Student: The target is YrhA family protein from Serratia, possibly just one domain of it: MKNMNDIVKELQKFAELLEYPVYPGFTANLPHYDFGRKIGSQQHDFWVQYGQFIRLMDGFQIDGIRIYGLENHGKSKYNRLIEYNGELTLISQKAPNTYVESYDHLIVIGNNGTDTFVYDVRTQKWDMRDRIAIDESYESHDTFESFLSSVVKTMQENNA
The starting binder is a 63-residue minibinder: MDKERIKEILSQADPEEREIARSIVHIAYGDEYDADDLDELPPEILERLADYAEIVEAEIRAR

Backbone model:
Amino acid sequence: MKNMNDIVKELQKFAELLEYPVYPGFTANLPHYDFGRKIGSQQHDFWVQYGQFIRLMDGFQIDGIRIYGLENHGKSKYNRLIEYNGELTLISQKAPNTYVESYDHLIVIGNNGTDTFVYDVRTQKWDMRDRIAIDESYESHDTFESFLSSVVKTMQENNA
Amino acid sequence: MDKERIKEILSQADPEEREIARSIVHIAYGDEYDADDLDELPPEILERLADYAEIVEAEIRAR
Repeated sequence: MKNMNDIVKELQKFAELLEYPVYPGFTANLPHYDFGRKIGSQQHDFWVQYGQFIRLMDGFQIDGIRIYGLENHGKSKYNRLIEYNGELTLISQKAPNTYVESYDHLIVIGNNGTDTFVYDVRTQKWDMRDRIAIDESYESHDTFESFLSSVVKTMQENNA
Repeated sequence: MDKERIKEILSQADPEEREIARSIVHIAYGDEYDADDLDELPPEILERLADYAEIVEAEIRAR
């Protein structure tokens, strides 16, 4: 998988094959969003890379794998990037005894049921982490393209 | 705190408190969530919800 266009084309192919919706690209201005917690102004690199993808496909849900988009394409508001991370920040404020501080530096971008997908502003890495033990990273990628290439590879292997 | 006590406390919660409880479950579990169906939740998630129920119980007593 060489670039974001190739990744999106492959995702579209799997969505069609497995009868999942294909979402259009997000064409509005990317939001100026304050994630709060300890993310701060360290989110430029995130938006450069996530933005490249979202312009082509506003998230997806294919074969149990979810990448959150910016618009509501389904029934759950928690499948939107801003809504999911906003609720996480609210929990950190209103229910701190239930909150895991490791989330303070993480933008949560999706999941596959057993893993949580994140961008870590401290390391500038895109991780697949354990959903319950969020400090445990199974894969760590320098770029979102590399991360998504790994997701596509997993889909190819599961559907071979 | 056991599941029945959690249910009792959350039944007295205001709408904001119940929304936070839903968010705690959804953040941990994913797409769909039913705060009234505690029997389907993993023990780790029930523990988090019990911890929040302690906060809600304290707030209710303060009213």
Structures and outcomes here are all computed, not measured, so every effect on binding is a prediction. The first candidate makes one swap, S23L, on helix 2 of the binder. How does it compare with the starting design?

Tutor: It is inferior by the score, so the starting design stays the incumbent. There, the binder's S23 hydrogen-bonds to the target's E87 and also touches I91 beside it. With L23 the model gives no placement sure enough to read contacts from. A likely reason is polarity: leucine's side chain cannot hydrogen-bond to E87.

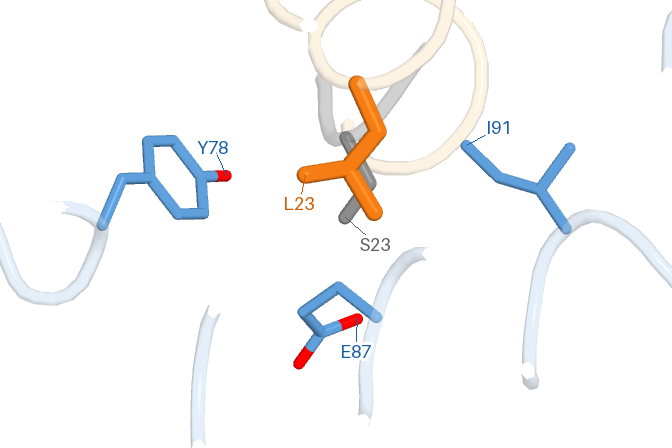
Close-up of S23L, with the old side chain in gray, the new one in orange and the target's Y78, E87 and I91 in blue. The close-ups each come from a single predicted structure, whose polar contacts are dashed; the discussion ignores those that don't recur across predictions.

Student: Now three swaps together on helix 2 of the starting design: E19P + I24A + I27V. What is the prediction?

Tutor: Predicted binding is weaker, and the incumbent is unchanged. In the incumbent, the binder's E19 forms a salt bridge with the target's K77 and a hydrogen bond to Y78, though it also sits near the like-charged E87. I24 packs against I91, and I27 lies against Y84, E87, L88 and I91. The new pose is too uncertain to show what replaces these contacts. One plausible cost is charge, since proline has none to offer K77, but the three swaps arrive together and the blame can't be divided.

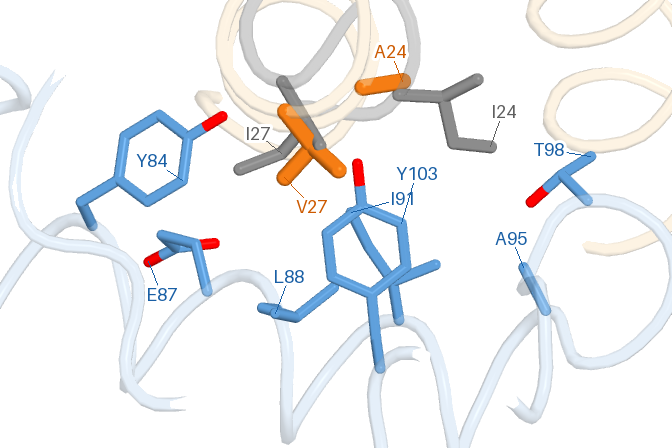
Close-up of I27V and I24A, with the target's Y84, E87, L88, I91, A95, T98 and Y103.

Student: What if I27V is paired instead with R48K, which sits on helix 3?

Tutor: This pair is superior by the score and becomes the new incumbent. V27 keeps its backbone hydrogen bond to the target's Y84 and its packing on Y84, E87 and I91, while the shorter side chain gives up L88. At position 48, arginine only packs against the target's T98; lysine does that and also hydrogen-bonds to T98's backbone. Elsewhere, E19 loses its salt bridge with K77 and its proximity to E87. The new hydrogen bond may help, but neither swap is tested alone here.

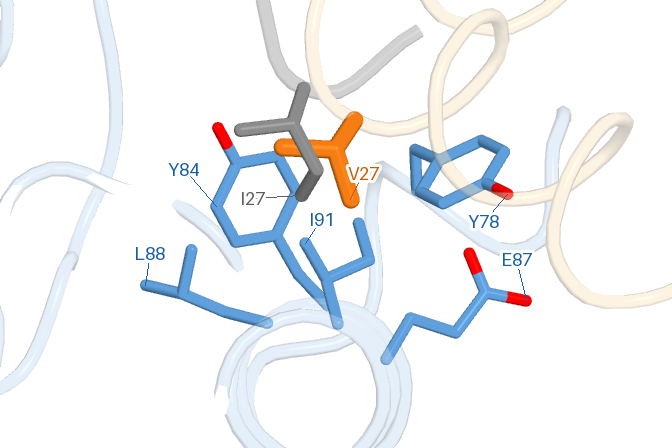
Close-up of I27V beside the target's Y78, Y84, E87, L88 and I91.

Student: So V27 and K48 are carried forward. Next is V27L + D51P, one swap on helix 2 and one on helix 3.

Tutor: The predicted effect is negative, and the incumbent holds. V27 was packing on the target's Y84, E87 and I91, with its backbone bonded to Y84. D51 was touching N97 and hydrogen-bonding to it through its own backbone. Neither new residue has a trustworthy placement. Proline's backbone is less able to hydrogen-bond, which may cost the link to N97, but leucine could equally be at fault.

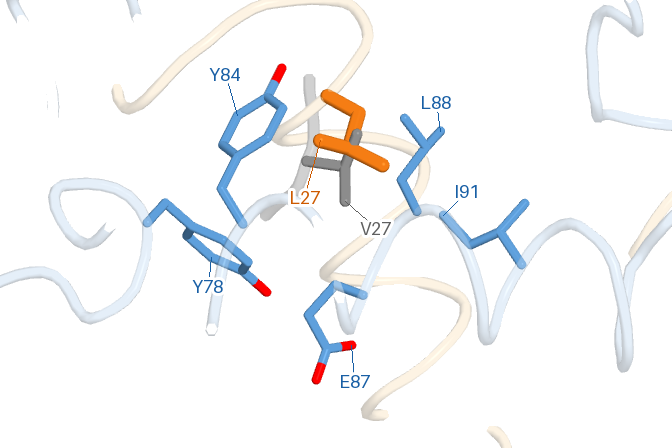
Close-up of V27L with the target's Y78, Y84, E87, L88 and I91.

Student: Consider I55P alone, on helix 3.

Tutor: It makes no real difference by the score, so I55 stays. That is surprising, because isoleucine packs on the target's A95 and N97, while proline keeps no lasting contact with the target. In the same model, the binder's E19 regains its salt bridge with K77, along with its nearness to the like-charged E87. The regained salt bridge may offset the lost packing.

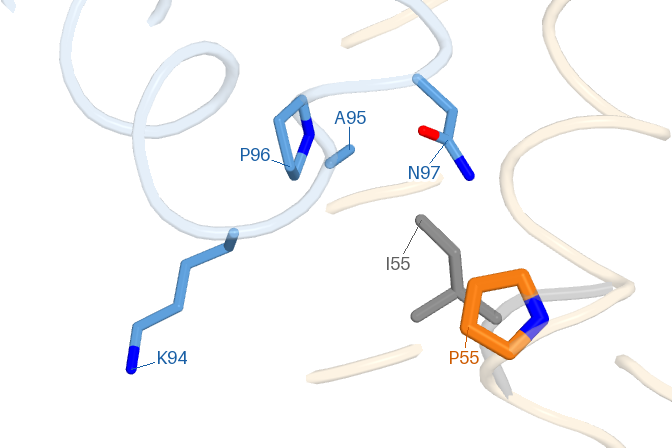
Close-up of I55P near the target's K94, A95, P96 and N97.

Student: This candidate changes two residues together: L10F on helix 1 and E40K in a loop.

Tutor: It is a better predicted binder, so F10 and K40 join the incumbent. Neither position has a steady contact with the target, before or after. The contacts therefore don't explain the gain, and nothing shows which swap matters.

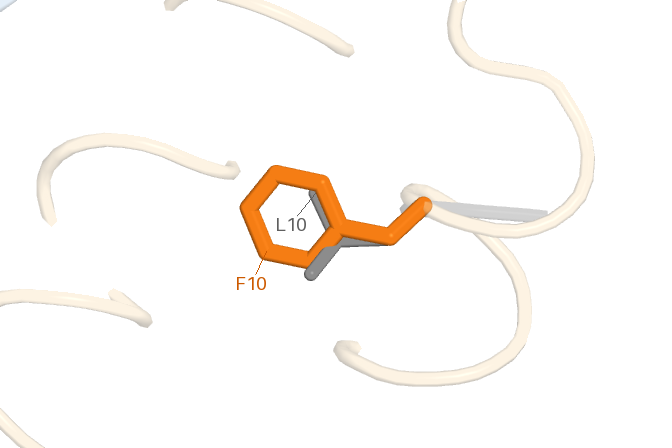
Close-up of L10F, where no target residue is close enough to be drawn.

Student: On that design, try E44D, at the helix 3 end of the binder's sequence.

Tutor: The swap is expected to help, and D44 is carried forward. Glutamate and aspartate carry the same charge, aspartate being one carbon shorter, and neither holds a steady contact with the target. The one listed change is a loss: K48 no longer hydrogen-bonds to the backbone of the target's T98. That points the wrong way, so the improvement remains unexplained.

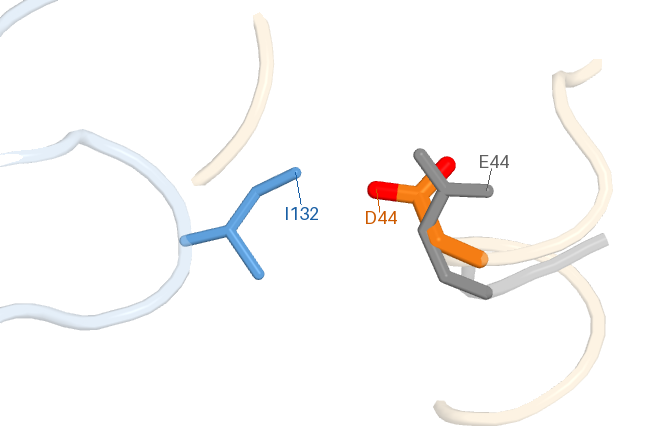
Close-up of E44D, with the target's I132.

Student: Now I20W + V27L on helix 2, with D31L in the loop that follows.

Tutor: Predicted binding is far weaker, and the incumbent stays. I20 was packing on the target's L90 and K94, and V27 on Y84, E87 and I91. D31, which forms a salt bridge with the target's R66 in the starting design, had only a slight contact with Y78 by this point. None of the three replacements is placed with confidence. Tryptophan's bulk may not suit the space isoleucine fills, though the trio can't be untangled.

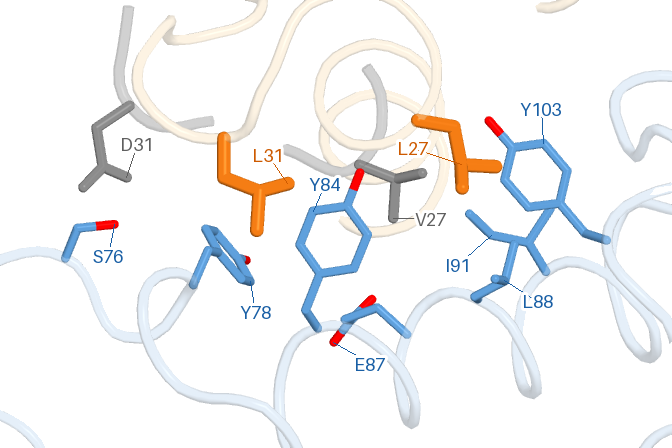
Close-up of V27L and D31L, with the target's S76, Y78, Y84, E87, L88, I91 and Y103.

Student: What about E19D + I20L, two neighbors on helix 2?

Tutor: The score hardly moves, so neither swap is kept. D19 makes slight contact with the target's K77, Y78 and E87, where E19 had nothing steady. L20 keeps L90 and K94 and adds I91. S23 gains side-chain and backbone hydrogen bonds to Y78, but loses its packing on I91. H26 also loses a hydrogen bond to E87, and V27 its backbone bond to Y84. Gains and losses may simply balance.

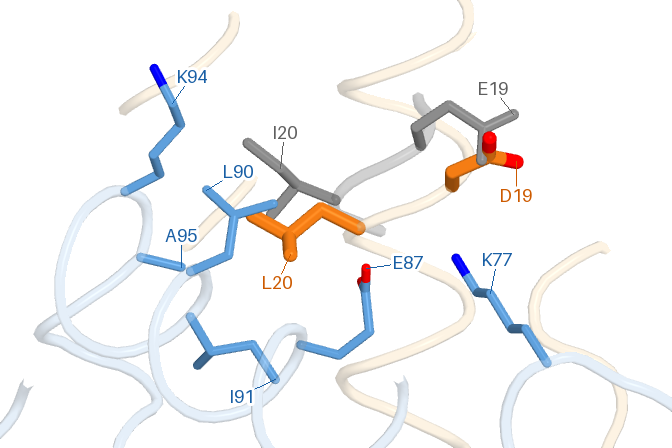
Close-up of I20L and E19D, with the target's K77, E87, L90, I91, K94 and A95.

Student: Going back to the incumbent, how does A28V on helix 2 fare by itself?

Tutor: It is a poorer predicted binder, and A28 remains. Both side chains only graze the target's R131. The differences lie nearby: H26 loses its hydrogen bond to E87 and V27 its packing on E87, while K48 regains its bond to T98's backbone. Valine is bulkier than alanine, and that extra size may disturb its neighbors.

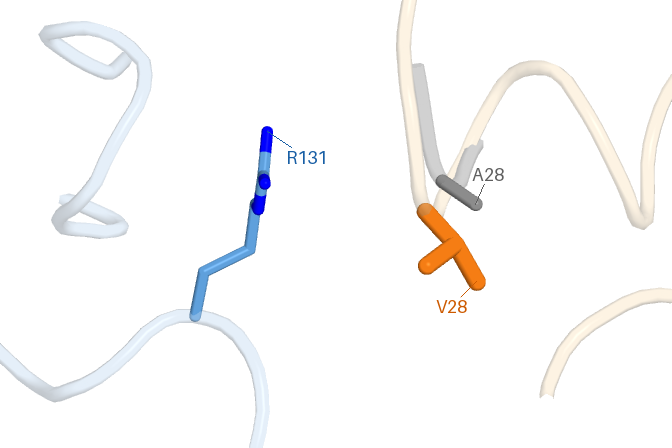
Close-up of A28V beside the target's R131.

Student: And A28V with Y29K added, right next to it?

Tutor: This one is far inferior by the score, so the incumbent is unchanged. Y29 was packing on the target's R131; K29 instead puts a second positive charge close to it. K48's hydrogen bond to T98 returns here too, without rescuing the design. Since A28V alone is merely worse, adding Y29K appears to deepen the loss, and repulsion between like charges is a reasonable explanation.

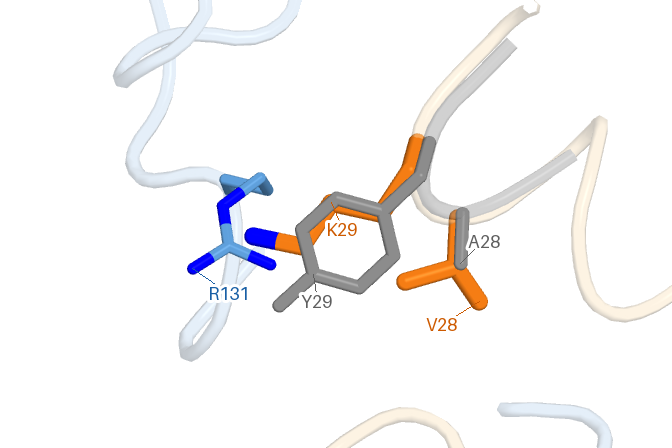
Close-up of Y29K and A28V, with the target's R131.

Student: Take E19D + I20L again, this time with E32K in the loop after helix 2.

Tutor: The predicted effect is positive, and all three swaps enter the incumbent. D19 now forms a salt bridge with the target's K77, despite sitting near E87, and L20 packs on L90, I91 and K94. S23 again gains its bonds to Y78, with the same losses at S23, H26 and V27 as before. Without E32K, the other two swaps changed little, so E32K makes the difference in this setting. Yet E32 only brushed R131 and K32 has no steady contact, so its own contacts don't say why.

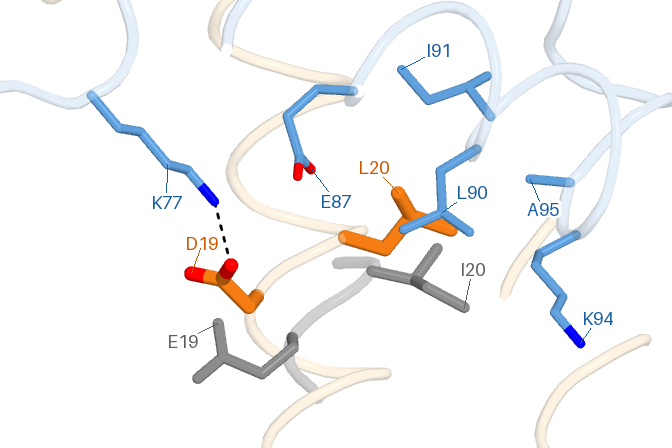
Close-up of I20L and E19D, with the target's K77, E87, L90, I91, K94 and A95.

Student: On this new incumbent, try A28G on helix 2 with D51S on helix 3.

Tutor: The pair is expected to hurt, and the incumbent stays. G28 gains a backbone hydrogen bond to the target's R131, but H26 and V27 both lose theirs to that residue. S51 keeps the backbone bond to N97 but not the packing that D51 had. Both new residues are smaller, which may leave contacts less well filled; the shares of blame are unknown.

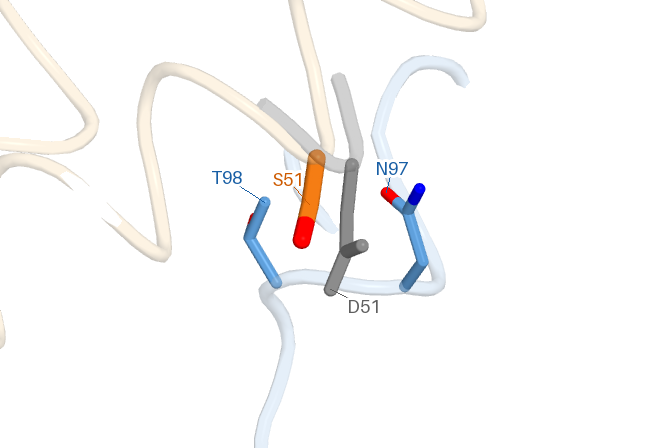
Close-up of D51S, with the target's N97 and T98.

Student: Here is S23L once more, now joined by K48R.

Tutor: Predicted binding is much weaker, so S23 and K48 remain. In the incumbent, S23 hydrogen-bonds to the target's Y78 and E87 and packs on both, with its backbone also bonded to Y78. K48 packs on T98 and bonds to its backbone. The new pose can't be trusted in detail. Leucine's lack of a polar side chain is again a likely problem, and S23L alone was already unfavorable on the starting design. K48R's share is unclear.

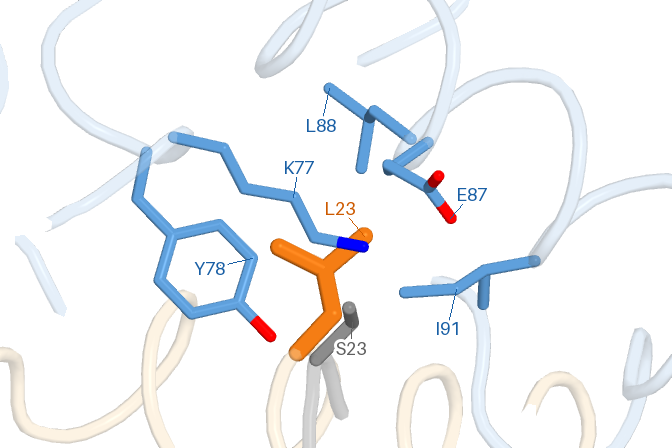
Close-up of S23L, with the target's K77, Y78, E87, L88 and I91.

Student: What happens with L20I + V27I, both on helix 2?

Tutor: The two designs come out about level, so the incumbent keeps L20 and V27. I20 still packs on the target's L90 and K94 but loses I91. I27 keeps L88, Y103 and the backbone bond to R131, and adds Y84. These are exchanges among greasy side chains, which may be why so little changes overall.

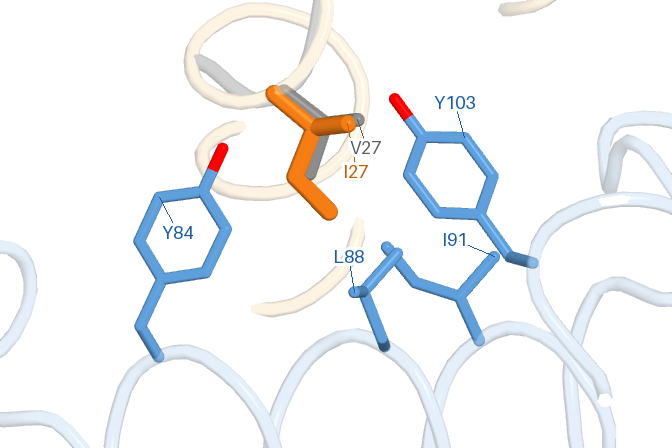
Close-up of V27I, with the target's Y84, L88, I91 and Y103.

Student: And I24D + V27L, again on helix 2?

Tutor: This candidate is far inferior by the score and is not kept. I24 was packing on the target's I91 and T98, and V27 on L88 and Y103. The replacements have no dependable placement. A charged aspartate is a poor match for greasy I91, which may explain much of the drop, though V27L comes with it.

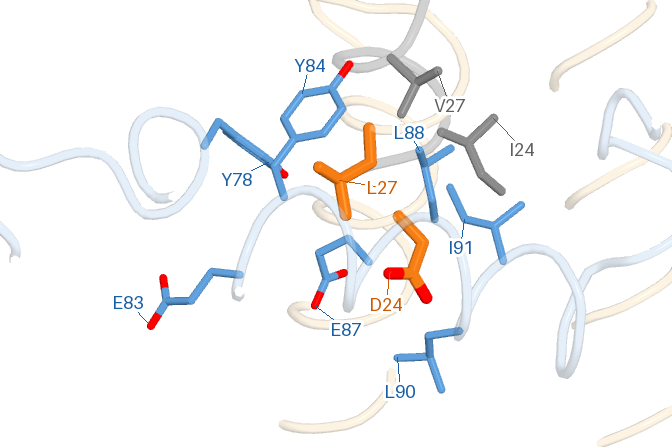
Close-up of V27L and I24D, laid onto the earlier design's pose, with the target's Y78, E83, Y84, E87, L88, L90 and I91.

Student: Which design is best overall, and how far is it from the start?

Tutor: The best is the incumbent formed by E19D + I20L + E32K, which also carries I27V, R48K, L10F, E40K and E44D. It is predicted to be far better than the starting design.
Final binder: MDKERIKEIFSQADPEERDLARSIVHVAYGDKYDADDLDKLPPDILEKLADYAEIVEAEIRAR

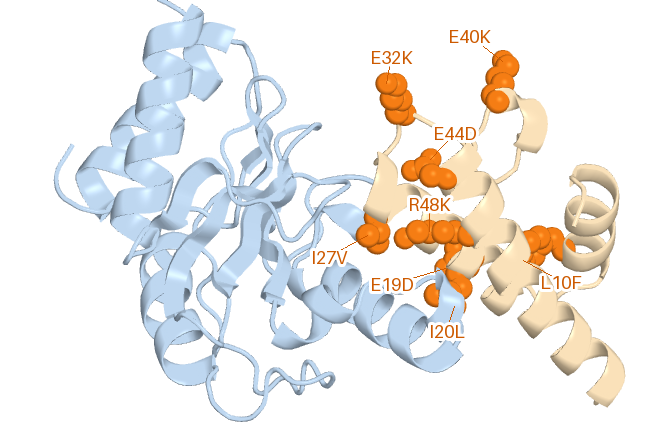
The whole final complex, with the target in pale blue, the binder in pale orange and the side chains that differ from the start as orange spheres.

Student: So what does this target want from a binder?

Tutor: The predictions favor a helix 2 that is greasy at 20, 24 and 27, facing the target's L88, L90, I91 and Y103. Leucine or isoleucine seems to serve at 20, and valine or isoleucine at 27. Leucine at 27 is best avoided, as every set containing it scores worse, though it is never tried alone. A charge at 24 also looks unwise, with the same caution.

Between those positions, the predictions favor small, polar serine at 23, near Y78 and E87; leucine there does badly even alone. An acid at 19 can pair with K77. Alanine suits 28, where valine alone hurts and glycine does no better in company. Tyrosine at 29 is preferable to lysine, which brings a like charge toward R131.

On helix 3, lysine at 48 can reach T98 and aspartate at 51 sits well against N97, though neither is isolated. Y52 and I55 touch A95, yet proline at 55 costs little by the score, so that contact seems less critical. H26 and Y52 make contacts but are never varied, so their importance remains open. Finally, some favorable swaps, such as E44D, lie away from steady contacts, so the interface alone doesn't explain everything.